Interviewer: The target is a bacterial DUF4258 domain-containing protein, with this sequence: MNGKRKVLIASTFKTQRKESFFLRDMGNREVIEQIREKLREKKYRLSLHSQKRMDKRRILFSEVEYVISTGKIIESYPDDKPFPSYLILGDTYQKKPLYVLCALGEDMVHIITVHWMDPKKWLDPETRRERRYE

The starting minibinder is: DDSMIAILIAPEDVSDDIIYDVFYLASGLRYFVSEFGDDEDIDDIIEDLVELLKKNSISLIIDGDNFNFSYDADSGTVSFEIKQ

Folding the sequences together gives this model.
């Protein structure tokens, strides 16, 4: 029998607001620079899931670093818990689109998942295809 | 939109790091469910999420706009459903 238990409730949602391009673009530039700074300081963590996925999909951490250094945020999840998360898109040095989903913590960047572009899911690198579940 | 509510029930002594990893995997699951196409990515992240929950005796319920997920640590029951 387990001892005492705790209950945590988290709500999150994706926001892709285009109402204020200038303000959103300035915010994302600040976030990406914070992420880059933490990477330069070796303040990042790859989850076991991310490590297994990188192995399975033949993704090198050097490719993740390069994409974070040179790419851009294309989706934001500001209400994610425990920390906001961001989808970063860039080309690897070999010109392959790579997507990095990460959370920006107070002390660390947490790499949640990484994947190559799947044309079944993406119309172009920045545009998801319409969902077919409806 | 693409929102979700997650309810987590864990033993008191489970560390914040483990709780955070559960939430990161939940965010990853939401992310992959919002994609269109092959479900291999969904299967992979569910497998990793269930492994983490089971190892730590954590129950999790996610009520998302596009999916439901649950794991009951007492019964070991897993449920996952993409919403129409």
């Amino acid at each position: 029998m387990n001892g005492k238990r705790k209950v945590l409730i988290a709500s999150t949602f994706k926001t892709q607001r285009k109402e204020s391009f200038f303000l959103r673009d300035m915010g994302n530039r600040e976030v990406i620079e914070q992420i880059r700074e933490k990477l330069r300081e070796k303040k990042y963590r790859l989850s076991l899931h991310s490590q297994k996925r990188m192995d399975k999909r033949r993704i090198l951490f050097s490719e993740v670093e390069y994409v974070i250094s040179t790419g851009k945020i294309i989706e934001s999840y500001p209400d994610d818990k425990p920390f906001p998360s961001y989808l970063i898109l860039g080309d690897t040095y070999q010109k392959k689109p790579l997507y990095v989903l990460c959370a920006l913590g107070e002390d660390m960047v947490h790499i949640i998942t990484v994947h190559w572009m799947d044309p079944k899911k993406w119309l172009d690198p920045e545009t998801r295809r319409e969902r077919r579940y409806e | 939109d693409d929102s979700m509510i997650a309810i987590l029930i864990a033993p008191e002594d489970v560390s914040d790091d483990i709780i955070y990893d559960v939430f990161y995997l939940a965010s990853g699951l939401r992310y992959f469910v919002s994609e269109f196409g092959d479900d291999e990515d969904i299967d992979d992240i569910i497998e990793d999420l269930v492994e983490l929950l089971k190892k730590n005796s954590i129950s999790l319920i996610i009520d998302g706009d596009n999916f439901n997920f649950s794991y009951d640590a007492d019964s070991g029951t897993v449920s996952f459903e993409i919403k129409q």

Designer: All structures and binding changes here are computed predictions, unconfirmed by measurement.

Interviewer: The first mutant combines p.Val33Ile and p.Asp48Leu in the binder. What do the original residues touch?

Designer: Val33, in helix 1, grazes target Arg131. Asp48, in helix 2, hydrogen-bonds to target His49 and forms a salt bridge with Lys52. Predicted affinity decreases sharply, so neither mutation is kept. Ile33 still just grazes Arg131, while Leu48 rests against Lys52 without either polar interaction. Removing an acid from this basic patch is the likelier cause, though the pair isn't separated.

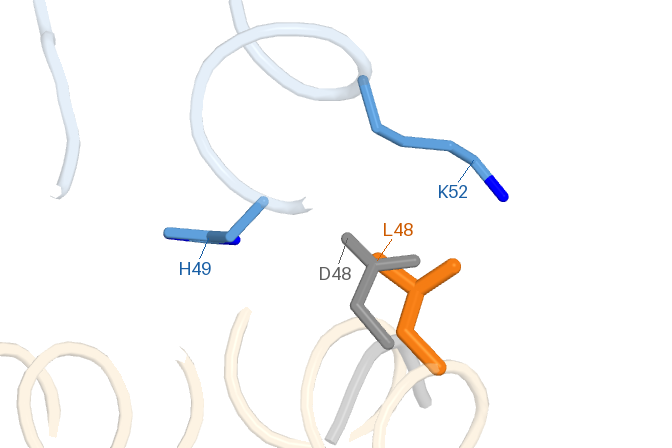
Binder p.Asp48Leu beside target His49 and Lys52, with the old side chain gray, the new one orange and target residues blue. Only one of the repeated predictions is pictured each time, with dashes for its possible hydrogen bonds; the text counts only contacts that most of the models share.

Interviewer: What about p.Phe32Trp with p.Asp41Gln?

Designer: Phe32, in helix 1, lies against target Arg53 and Thr113. Asp41, in helix 2, forms salt bridges with target Arg53, Arg57 and Lys121. This mutant ranks worse and is dropped. Trp32 contacts Arg57, Thr113 and His115 instead, and Gln41 only hydrogen-bonds to Arg57. The lost charge pairing, the bulkier ring or both could be responsible.

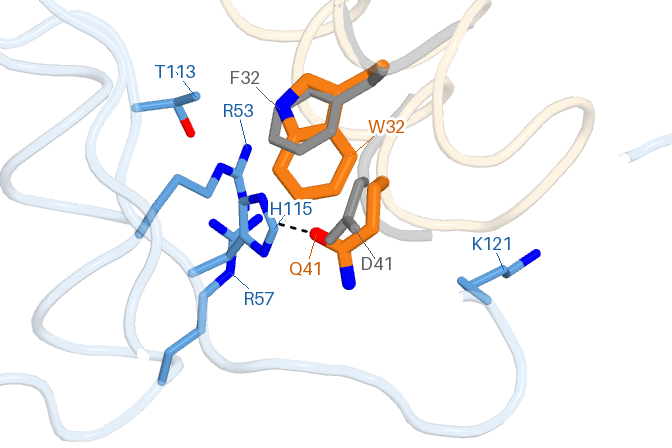
Binder p.Phe32Trp and p.Asp41Gln with target Arg53, Arg57, Thr113, His115 and Lys121.

Interviewer: And p.Ser27Phe?

Designer: Ser27, in helix 1, hydrogen-bonds to target Asp80. Predicted affinity is essentially unchanged, so serine stays. The ring reaches target Ala10, Ser11, Thr12, Asp80 and Ile112, but that packing may merely offset the lost hydrogen bond and contacts that disappear elsewhere.

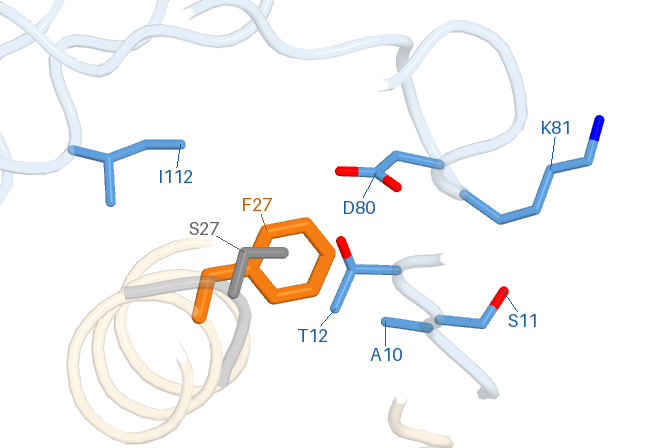
Binder p.Ser27Phe with target Ala10, Ser11, Thr12, Asp80, Lys81 and Ile112.

Interviewer: How does p.Phe32Glu fare on its own?

Designer: It replaces the ring lying against target Arg53 and Thr113, and it is computed to be unfavorable, so Phe32 remains. Glu32 gains a salt bridge with target Arg57 but gives up that packing. Even among basic neighbors, this position seems to need a well-fitting nonpolar surface more than a charge.

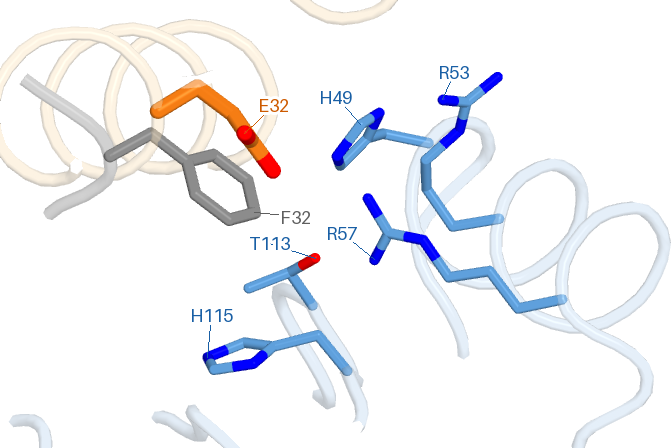
Binder p.Phe32Glu with target His49, Arg53, Arg57, Thr113 and His115.

Interviewer: What happens with p.Tyr24Phe?

Designer: Tyr24, in helix 1, nestles among target Pro82, Ala103, His110 and Ile112, and hydrogen-bonds to His110. The mutant scores above the starting binder and becomes the working design. Phe24 loses the hydrogen bond, keeps those neighbors and adds target Phe83. Burying a hydroxyl means stripping away its water, and in this largely nonpolar pocket the bond probably doesn't repay that cost.

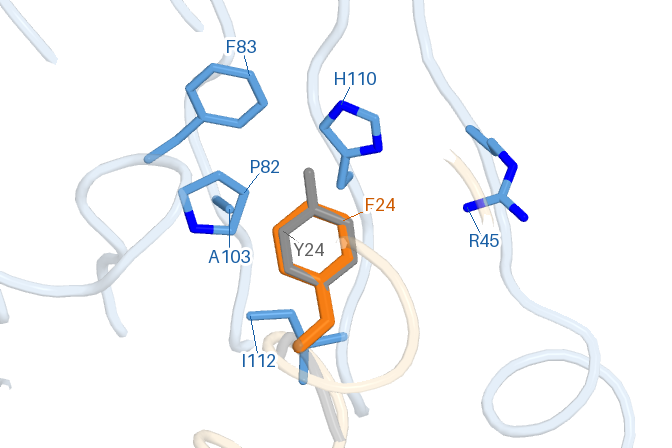
Binder p.Tyr24Phe with target Arg45, Pro82, Phe83, Ala103, His110 and Ile112.

Interviewer: With Phe24 in place, what do p.Ala6Ile and p.Glu12Leu do together?

Designer: Ala6, in strand 1, pairs backbones with target Ala10. Glu12, in the following loop, lies against target Lys4 and uses its backbone to bond with Lys4 and Lys6. The mutant ranks level with the working design and isn't adopted. The pairings with Ala10 and Lys4 survive, and Leu12 leans on Lys4, Arg5 and Lys6. Backbone pairing presumably matters more here than the side chains.

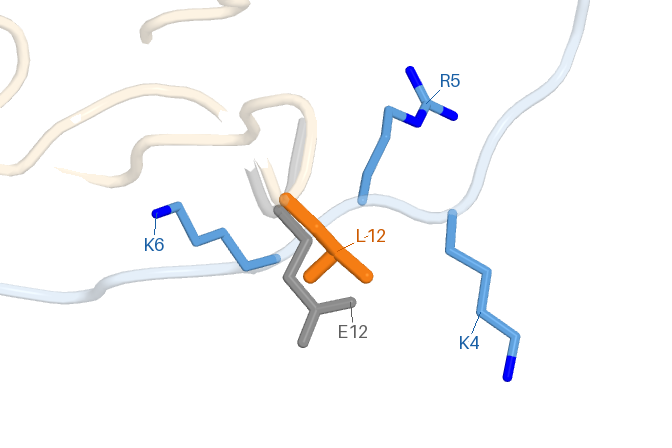
Binder p.Glu12Leu with target Lys4, Arg5 and Lys6.

Interviewer: How about p.Arg30His with p.Ile82Leu?

Designer: Arg30, in helix 1, hydrogen-bonds to target Thr12, rests on Tyr77 and forms a salt bridge with Asp80. Ile82, in strand 4, only brushes target Arg131. The pair is expected to hurt binding and is discarded. His30 just touches Thr12, and Leu82 makes no lasting contact. Histidine is shorter and mostly uncharged, so losing arginine's interactions is a plausible cause, though Leu82 may contribute.

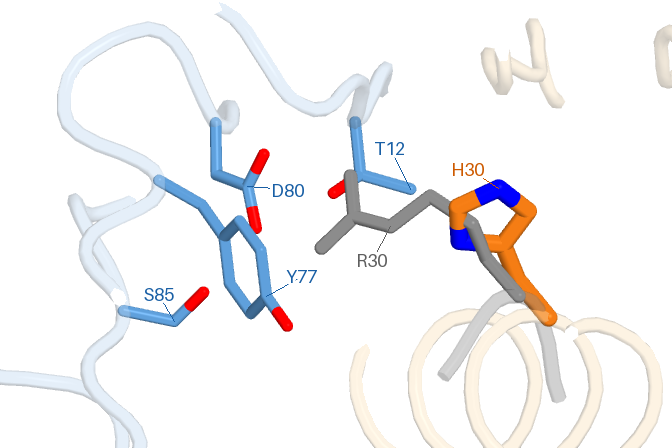
Binder p.Arg30His with target Thr12, Tyr77, Asp80 and Ser85.

Interviewer: What does p.Met4Tyr do?

Designer: Met4, in strand 1, pairs its backbone with target Thr12. The mutation is computed to be neutral, and methionine stays. Tyr4 preserves the pairing and adds packing and further backbone bonding to Thr12, apparently too little to matter.

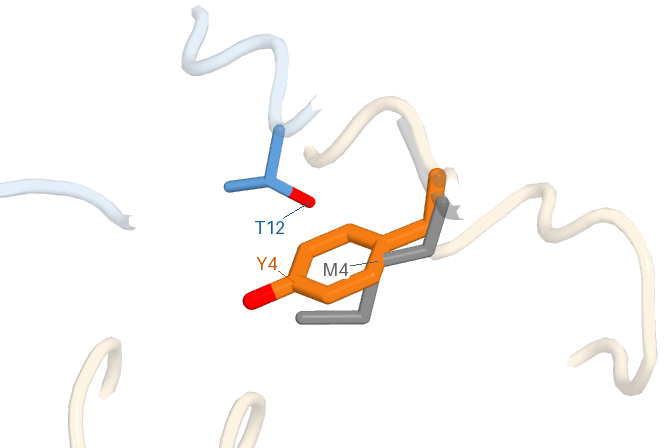
Binder p.Met4Tyr beside target Thr12.

Interviewer: And p.Tyr20His?

Designer: Tyr20, in helix 1, sits against target Pro82 and Phe83. Predicted affinity holds steady, and Tyr20 is retained. Histidine touches the same residues, suggesting that a smaller flat ring covers this loop adequately.

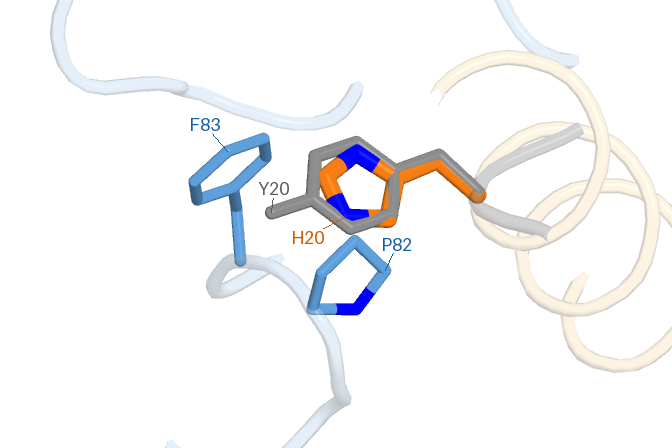
Binder p.Tyr20His with target Pro82 and Phe83.

Interviewer: What comes of p.Val33Ala?

Designer: Val33 has only its glancing contact with target Arg131. The mutant scores alongside the working design, which stands. Ala33 has no persistent target contact, so the position looks peripheral. That supports suspecting Leu48 in the first mutant, without proving Ile33 harmless.

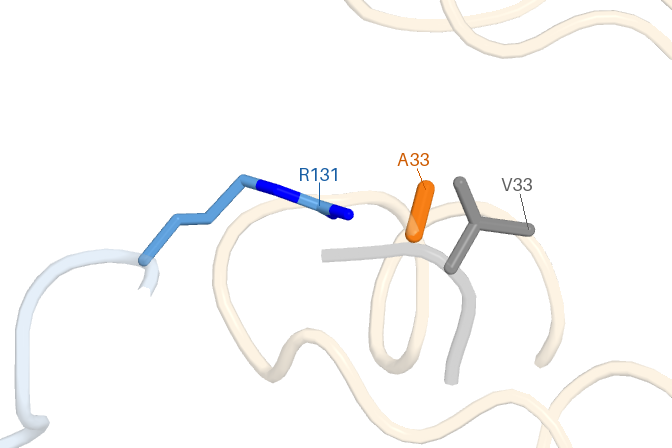
Binder p.Val33Ala near target Arg131.

Interviewer: What about p.Ala10Val?

Designer: The binder's Ala10, in strand 1, pairs backbones with target Lys6. The mutation is expected neither to help nor to hurt, and is left out. Val10 keeps the pairing and presses against Lys6, but binder Glu12 and Val14 lose their backbone bonds to that lysine, perhaps canceling any gain.

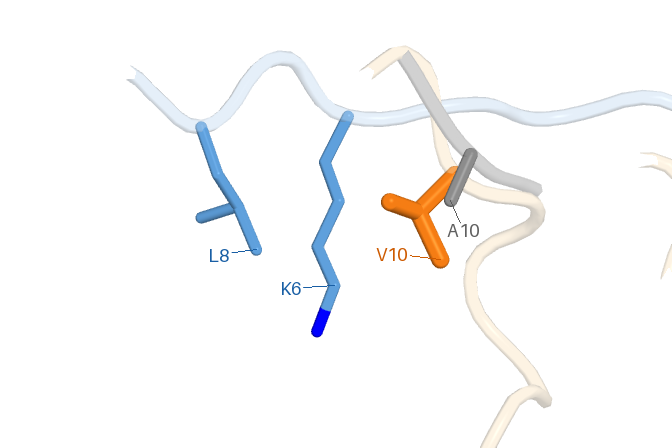
Binder p.Ala10Val with target Lys6 and Leu8.

Interviewer: And p.Asp2Ser together with p.Pro11Gln?

Designer: Asp2, in the opening loop, lies against target Lys14, while Pro11, ending strand 1, skims target Lys4, Arg5 and Lys6. The ranking hardly moves, so neither is kept. Ser2 brushes target Phe13 and Thr15, and Gln11 rests on Lys4. The strand appears to slip, with binder Met4 pairing with target Phe13 and binder Ala6 with target Ser11. New backbone bonds may compensate for those lost.

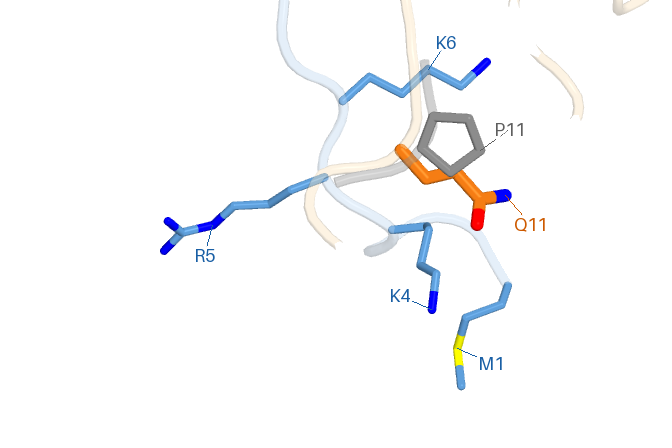
Binder p.Pro11Gln with target Met1, Lys4, Arg5 and Lys6.

Interviewer: How does p.Ala6Gln compare?

Designer: Ala6 provides the backbone pairing with target Ala10. Predicted affinity stays about the same, and alanine remains. Gln6 loses that pairing and only grazes target Ile9. The contacts don't explain why this costs so little.

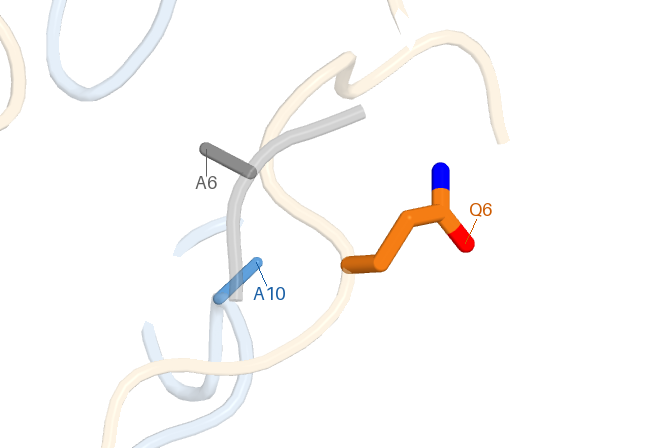
Binder p.Ala6Gln near target Ala10.

Interviewer: What about p.Gln84Ile?

Designer: Gln84, the binder's C-terminal residue, makes faint contact with target Tyr133. The mutant ranks no differently and is set aside. Ile84 is just as loosely engaged, so it probably buries little nonpolar surface.

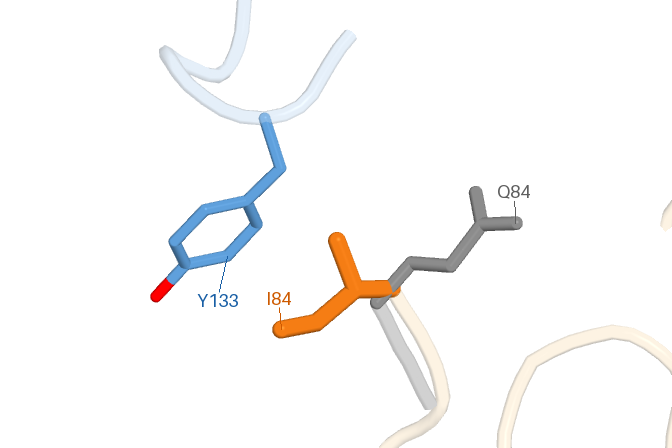
Binder p.Gln84Ile near target Tyr133.

Interviewer: What happens with p.Glu35Lys and p.Phe36Leu?

Designer: Both sit in the loop after helix 1. Glu35 forms a salt bridge with target Lys121, and Phe36 touches target Lys121, Arg129, Glu130 and Arg131. Together the mutations are computed to be neutral, and the working design is unchanged. Lys35 merely brushes target Arg128, while Leu36 retains Lys121. The lost contacts seem dispensable, although opposing effects could be hidden in the pair.

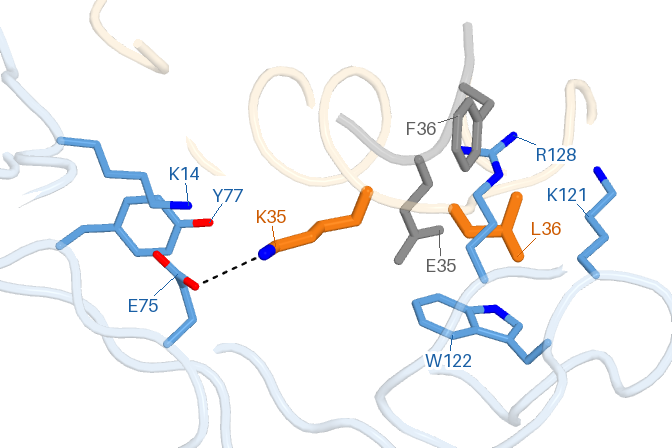
Binder p.Glu35Lys and p.Phe36Leu, with the old binder laid onto the new pose, among target Lys14, Glu75, Tyr77, Lys121, Trp122 and Arg128.

Interviewer: And p.Ser27Asn with p.Glu35Arg?

Designer: Ser27 hydrogen-bonds to target Asp80, and Glu35 pairs with target Lys121. Predicted affinity increases, making this the working design. Asn27 lies against Asp80 and hydrogen-bonds to the backbone of target Lys81. Arg35 rests on target Trp122, hydrogen-bonds to the backbone of Glu126, and bonds to Arg128 through its own backbone. Binder Phe36 also gains contact with target Glu75 and Leu87. Arginine's flat, hydrogen-bonding tip may anchor this loop in a way lysine didn't, but neither mutation can be credited alone.

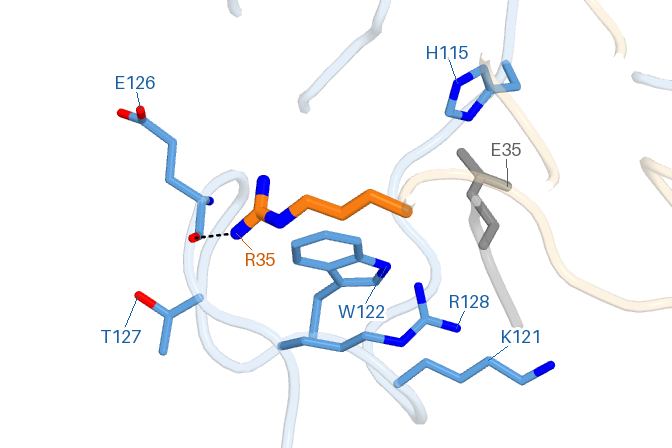
Binder p.Glu35Arg with target His115, Lys121, Trp122, Glu126, Thr127 and Arg128.

Interviewer: Which design comes out best overall?

Designer: The one carrying p.Tyr24Phe, p.Ser27Asn and p.Glu35Arg. It ranks better than the start, and its interface is predicted with confidence. Its sequence is: DDSMIAILIAPEDVSDDIIYDVFFLANGLRYFVSRFGDDEDIDDIIEDLVELLKKNSISLIIDGDNFNFSYDADSGTVSFEIKQ

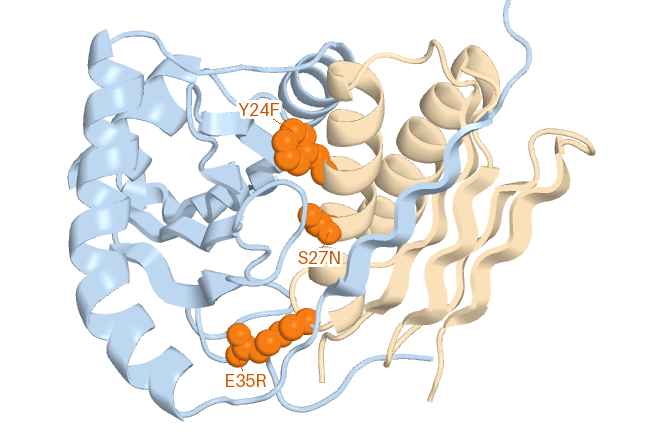
The whole final complex, with the target pale blue, the binder pale orange and side chains that differ from the start as orange spheres.

Interviewer: What does this target want from a binder?

Designer: The predictions favor a strand running along target Lys4 to Thr12, held mainly by backbone bonds and tolerant of the side chains tried.

Helix 1 is more selective. The predictions favor phenylalanine over tyrosine at binder position 24, in the pocket around target Phe83 and Ile112, and phenylalanine at 32, against target Arg53 and Thr113. They point to a long, positive side chain at 30, reaching target Asp80. Binder Tyr31 contacts target Leu87, Leu101 and His115, though its importance is untested. Asn27 and Arg35 are favored as a pair, both bonding to the backbone of target loops. On helix 2, acids at 41 and 48 appear to suit the target's basic stretch from Lys52 to Arg57.

The models argue against glutamate at 32 and, less firmly because those mutations come in pairs, against tryptophan there, histidine at 30, or removing the acids at 41 and 48. Extra bulk at positions 4, 10 and 27 adds contacts without a predicted gain.